Side-chain edits in a minibinder against TraM

The target is the TraM protein of Gammaproteobacteria, or possibly one domain of it: MTKIIPTDKPGHSRRDVSAFGADTIRQSFTLDFVHYRDQMTQLGERYSEVGFEDYYKALVASNVLKAVKDQRMNLWVDVGPGVIRGSGTIGDKFAWEYQYPVTLKLDGQQSGSPPQRFIFTLRIQQTDVRVKNAGLEVTQVITTNAN

The starting design is a 67-residue minibinder: MTKRERAEKLIKKYENIKPKETVKKLNKKEAEDLFDVLLEIMNDEGKMTKRYKKLFWYTVKKLKELQ

The site is mostly helical. The target presents nonpolar and aromatic side chains at Y36, M40, F52, Y56, V60 and L65, along with the polar T41 and Q42, the basic R37, K66 and K69, and the acidic E49 and E53. The binder meets it mainly with its third and fourth helices. Every structure and binding outcome described here is computed, and none is measured. Each variant is made from the template, the best design so far, and compared with it.

With D36E and K64R together, the binder is less likely to bind, by the model. The longer E36 keeps the salt bridge to target R37 and adds a hydrogen bond to target Y36, while R64 pairs with target E45. Binder E32, however, loses its hold on target R37. The new polar contacts bring no net benefit, and neither edit can be blamed alone.

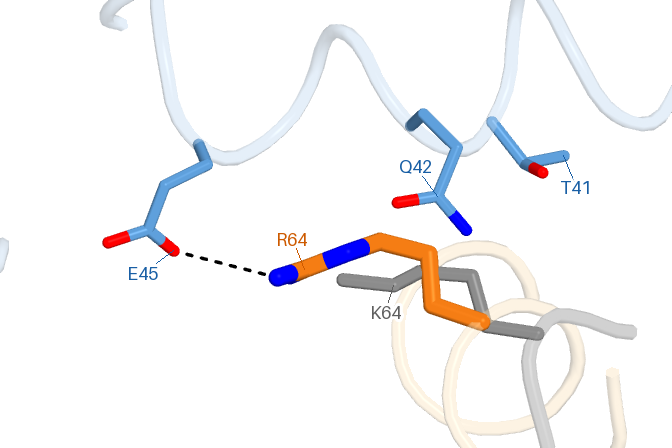
K64R beside target T41, Q42 and E45, with the old side chain gray, the new one orange and the target's residues blue. Throughout, dashed lines are the polar contacts of just the one model drawn; the text follows the consensus of the predictions, so the two can differ.

F35L leaves the predicted chance of binding about the same. Leucine keeps the phenylalanine's contact with target R37 but not with T41. The binder shifts, bringing its L39 against target Y36 and its N43 against target K66, which may offset the loss. The template is unchanged.

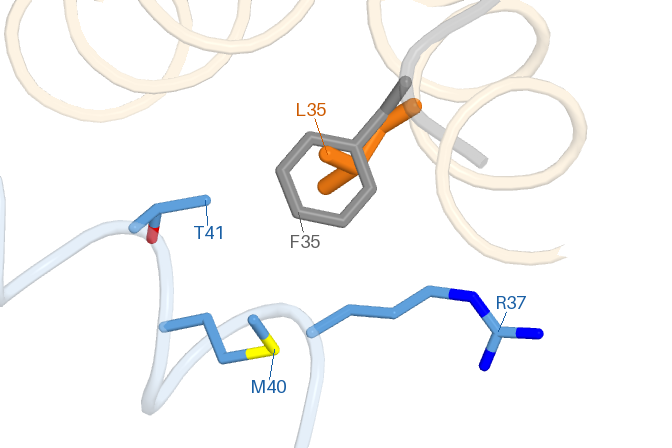
F35L with target R37, M40 and T41.

F35S makes binding less likely in the model. Serine has no stable contact where phenylalanine lay against target R37 and T41, and the binder again moves. Since leucine is tolerated in this template, the position probably needs nonpolar bulk that a small hydroxyl side chain cannot supply.

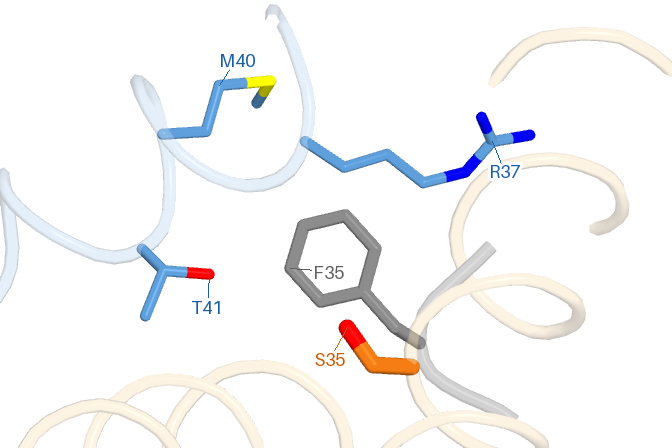
F35S with target R37, M40 and T41.

The variant carrying M42N and L63N is far less likely to bind, by the model, which cannot place it reliably. In the template, M42 lies against target F52, E53 and Y56, and L63 against target R37 and T41. Polar amides plausibly serve these packing roles poorly, though the share of each edit is unknown.

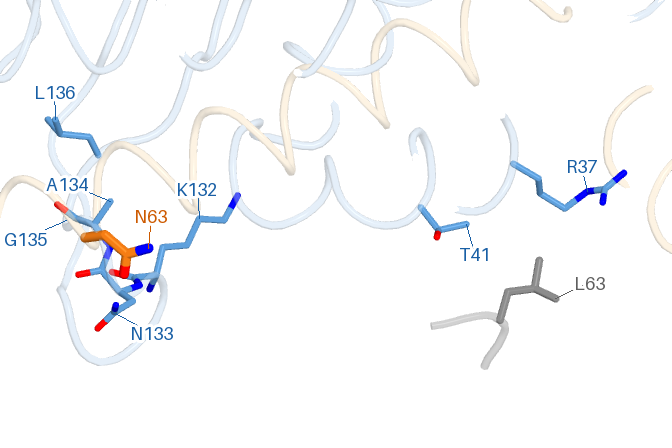
L63N, with the variant laid onto the earlier design's pose, and target R37, T41 and K132 to L136.

L39F is more likely to bind, by the model, and becomes the template. Leucine touched target M40, F52 and Y56. In a shifted pose, phenylalanine keeps M40 and reaches target Y36, L65 and K69. Binder F35 now also meets target M40, and binder M48 meets target Y56. The ring seems to suit this neighbouring pocket of nonpolar groups, although the wider repacking may contribute.

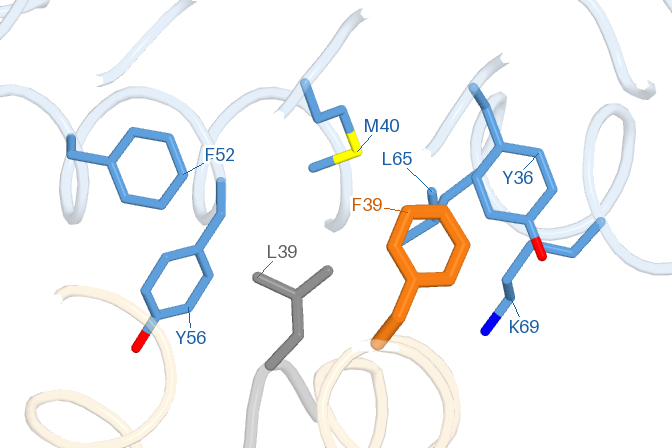
L39F with target Y36, M40, F52, Y56, L65 and K69.

K54R changes the modelled likelihood of binding little and is not retained. Lysine and arginine both form a salt bridge with target E49, so either positive group appears adequate.

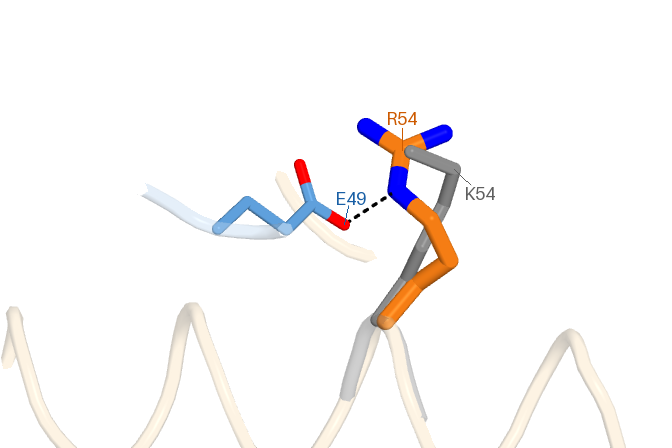
K54R with target E49.

After M42I, the model finds the binder about as likely to bind as before. Methionine rested on target Y56, V60 and L65, whereas the shorter, branched isoleucine only grazes Y56. Binder N43 picks up the contact with target V60, perhaps in compensation. The template keeps its methionine.

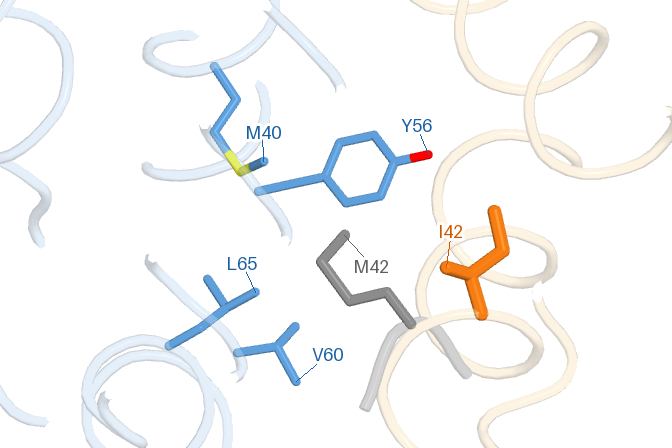
M42I with target M40, Y56, V60 and L65.

The pair E40K and V60T makes no clear difference to predicted binding and is set aside. Binder residue 40 only brushes target K69 with either charge, which may explain why the reversal is tolerated. Threonine, similar to valine in shape, preserves the packing on target T41 and F52.

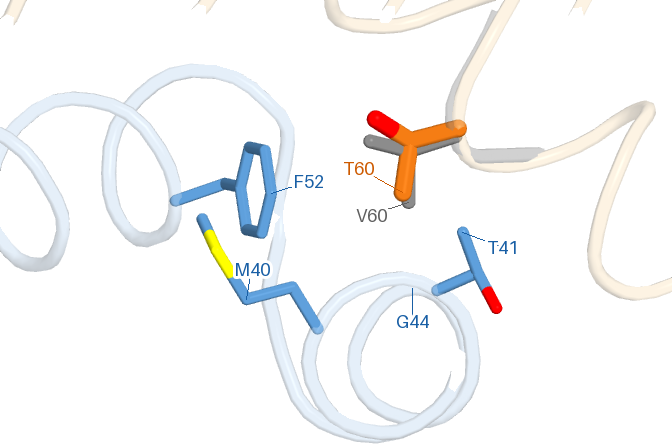
V60T with target M40, T41, G44 and F52.

Combining F39Y with E40Q gives a variant that is less likely to bind, by the model. Tyrosine still meets target Y36, L65 and K69 but loses M40, and Q40 gives up a marginal contact with target K69. A hydroxyl in a largely nonpolar pocket is a plausible cause, but the tyrosine is not tested alone.

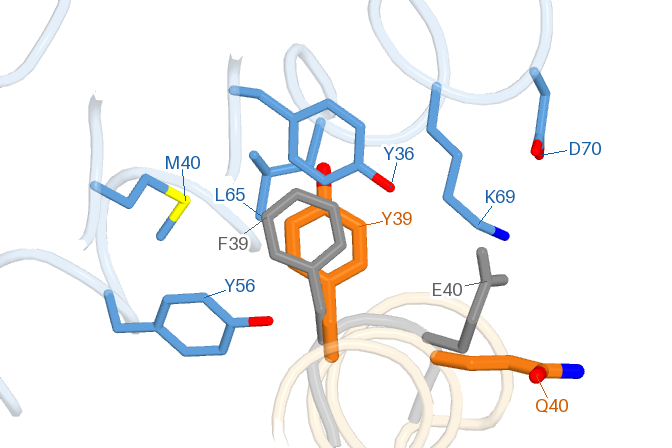
F39Y and E40Q with target Y36, M40, Y56, L65, K69 and D70.

W57A makes the binder far less likely to bind, according to the model, and no dependable bound arrangement emerges. The tryptophan spanned target G44, S48, E49 and F52. Glycine's lack of a side chain probably leaves room for the broad indole ring, a space that alanine's methyl group cannot fill.

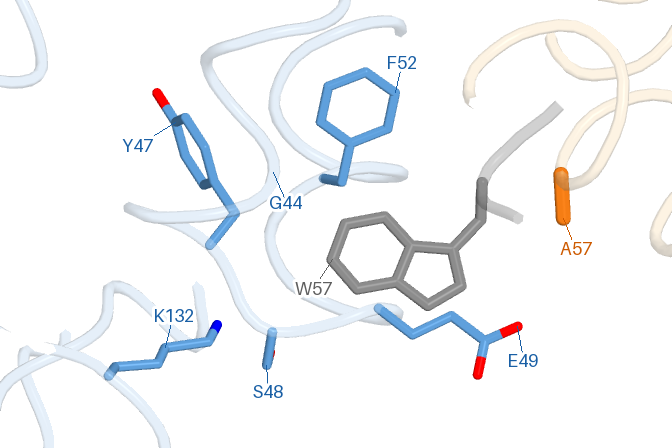
W57A with target G44, Y47, S48, E49, F52 and K132.

For M48L, the computed prospect of binding is essentially unchanged. Leucine packs against target Y56 as methionine did, suggesting that either medium-sized nonpolar side chain will serve. The edit is not carried forward.

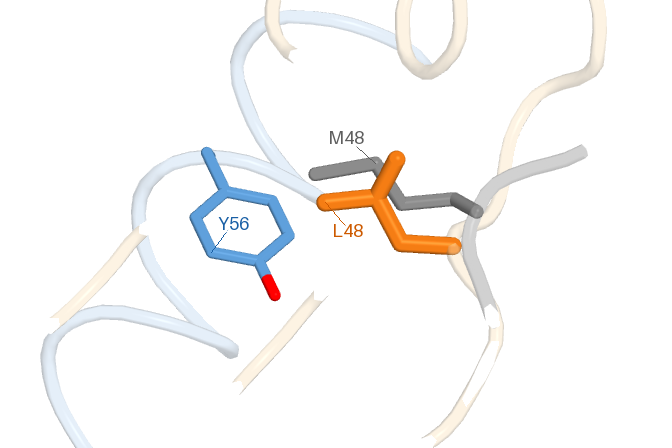
M48L with target Y56.

With N43D, the binder is more likely to bind, by the model, and this variant becomes the template. Asparagine lay against target L65. Aspartate touches target V60 and forms a salt bridge with target K69, while binder E40 gains a backbone hydrogen bond with that lysine. The two side chains are nearly the same size, so the added negative charge is the likely source of the gain.

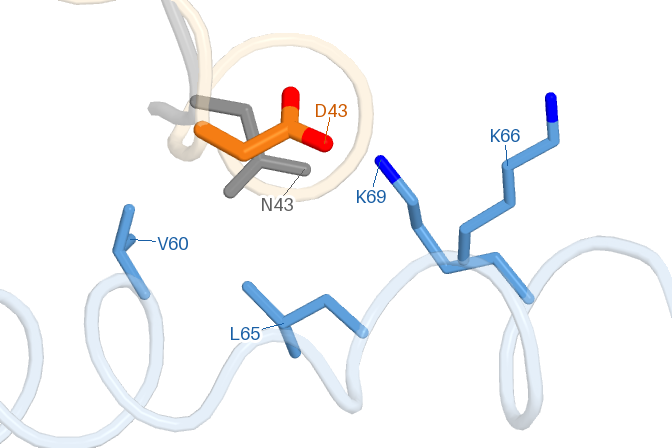
N43D with target V60, L65, K66 and K69.

F35L, made on this newer template, lowers the predicted likelihood of binding. Phenylalanine here covers target Y36, R37 and M40, while leucine makes only glancing contact with target T41. Binder F39 also loses target Y36, and binder E32 loses target R37. The edit was neutral earlier, so the ring appears to matter more once it has this broader footing.

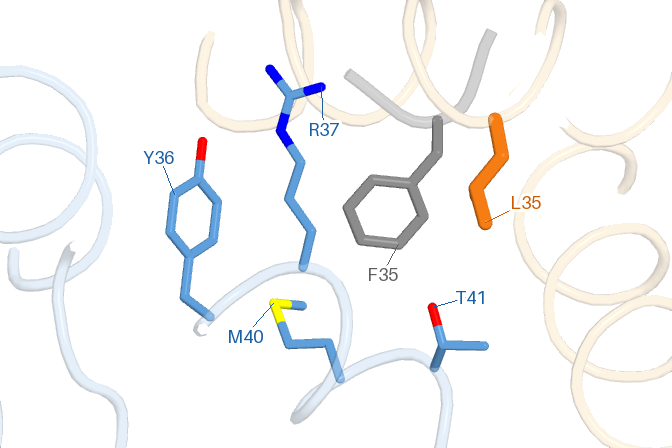
F35L with target Y36, R37, M40 and T41.

Q67S is neither more nor less likely to bind, by the model, and is not kept. The binder's terminal glutamine formed a hydrogen bond with target Q42, and serine makes no lasting contact. A bond at an exposed chain end, in competition with water, is probably worth little.

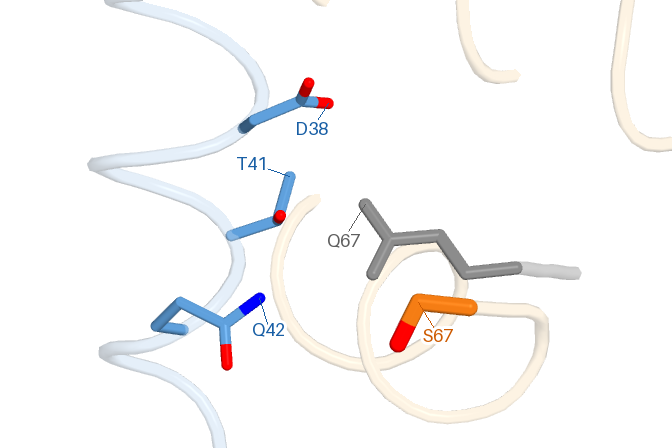
Q67S with target D38, T41 and Q42.

K64D leaves modelled binding about level, and the template stands. Aspartate still packs on target T41 and Q42, and exchanges the lysine's hydrogen bond to Q42 for one to the backbone of target E45. It also brings like charges together at E45 without an evident net cost, suggesting a permissive edge of the interface.

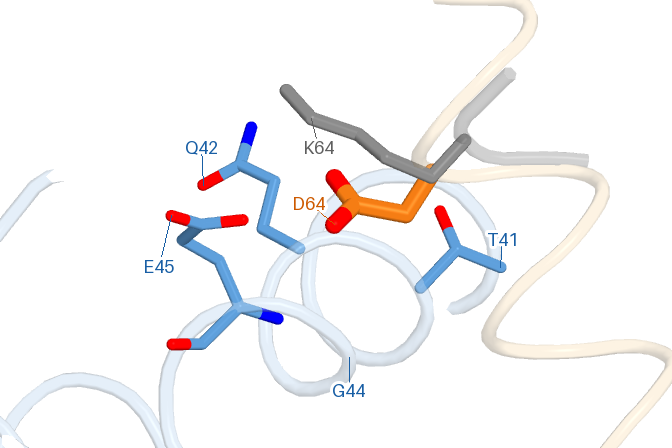
K64D with target T41, Q42, G44 and E45.

Together, F56L and V60T are about as likely to bind as the template, by the model, and neither is adopted. Phenylalanine touched target M40, F52 and Y56, of which leucine retains only F52. Threonine again holds valine's contacts with target T41 and F52. The contacts do not make clear why the reduced packing costs so little.

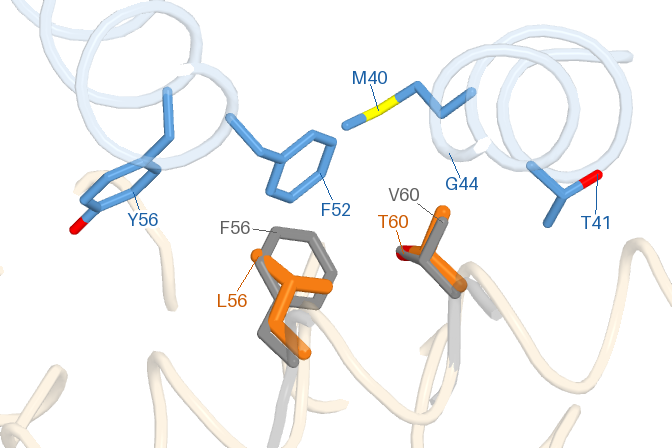
V60T and F56L with target M40, T41, G44, F52 and Y56.

When M42K is paired with M48P, binding becomes far less likely in the model. Both methionines lay on target Y56, and M42 also on target L65. Neither replacement keeps a stable contact, and the binder shifts. Lysine brings charge to a nonpolar patch and proline may distort the binder's short strand, so either or both could be responsible.

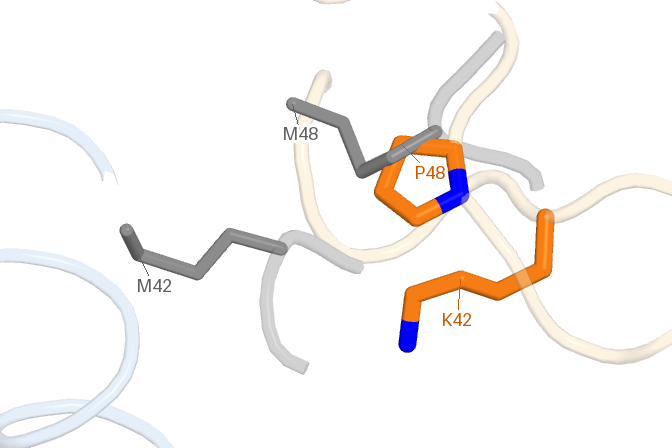
M42K and M48P, with the old binder laid onto the new pose and no target residue close enough to be drawn.

The variant with E32R and M42F is far less likely to bind, by the model. R32 trades the salt bridge with target R37 for one with target D38. F42 keeps target Y56 and L65 and adds M40 and L59, while binder L63 loses target R37. Repulsion near that arginine or crowding by the ring may be at work, but the contacts do not settle the cause.

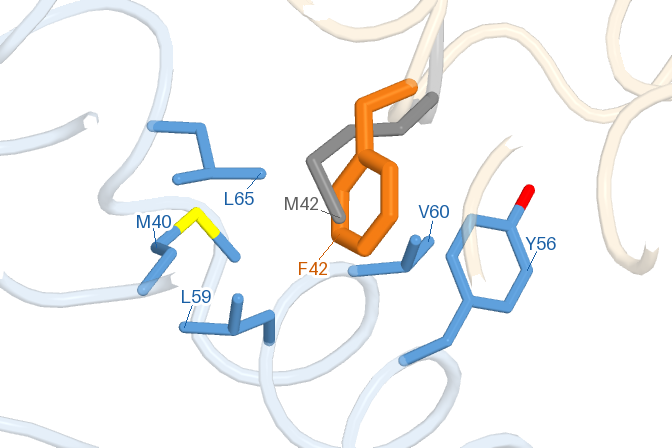
M42F with target M40, Y56, L59, V60 and L65.

F39I with V60L is more likely to bind, by the model, and both edits enter the template. Isoleucine keeps target Y36 and K69 but gives up M40 and L65, and leucine occupies valine's place on target T41 and F52. Binder F35 regains target T41 and binder M42 regains target V60, while binder E32 leaves target R37. A smaller residue on one helix and a larger one on the other may seat the binder better, though neither edit can be credited alone.

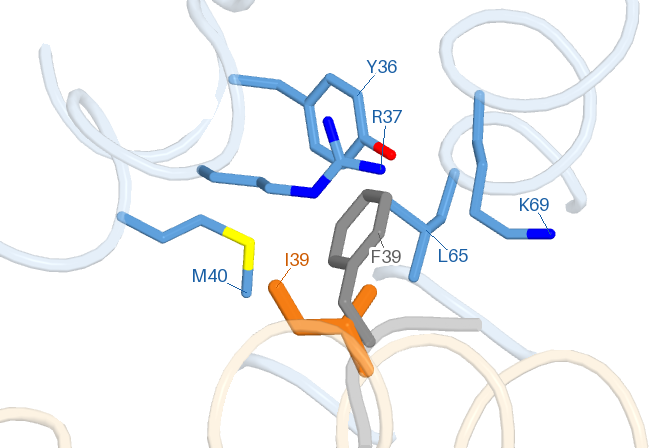
F39I with target Y36, R37, M40, L65 and K69.

This last template is the best design overall. It differs from the start by L39I (by way of phenylalanine), N43D and V60L. By the model, it is far more likely to bind than the starting design, and its interface is predicted with confidence.

Its sequence is: MTKRERAEKLIKKYENIKPKETVKKLNKKEAEDLFDVLIEIMDDEGKMTKRYKKLFWYTLKKLKELQ

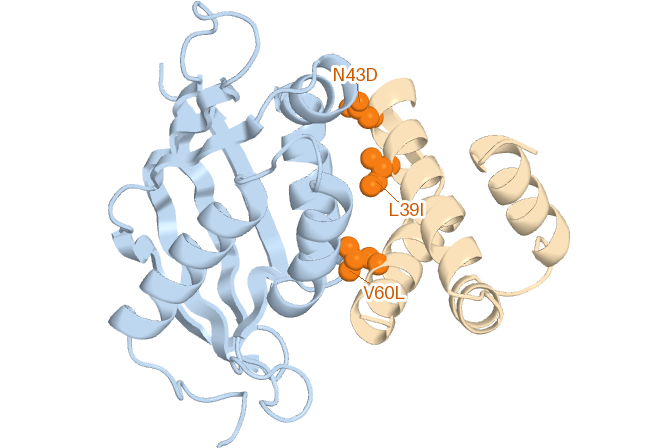
The whole final complex, with the target pale blue, the binder pale orange and the side chains that differ from the start as orange spheres.

For this target, the predictions favor a nonpolar core bordered by complementary charges. At binder position 57 they favor tryptophan over target G44, S48, E49 and F52, and at 35 phenylalanine against target R37 and T41. Position 39 suits a hydrophobic side chain near target Y36 and K69, with isoleucine there and leucine at 60 the best combination tried. Nonpolar residues at 42 and 48 cover target Y56, while those at 56, 60 and 63 cover target F52 and T41. Aspartate is favored at 43, where in the best design it joins binder D44 in pairing with target K66 and K69. Binder D36, K53 and K54 pair with target R37, E53 and E49, respectively. Positions 40, 64 and 67 appear more forgiving.

The predictions argue against small side chains at binder positions 35 and 57. They also disfavor asparagine, lysine or phenylalanine at 42, tyrosine at 39, proline at 48, asparagine at 63 and arginine at 32, though each of these is seen only alongside another edit. Extra contacts alone do not reliably improve predicted binding, and an edit tolerated in one pose may be costly in another.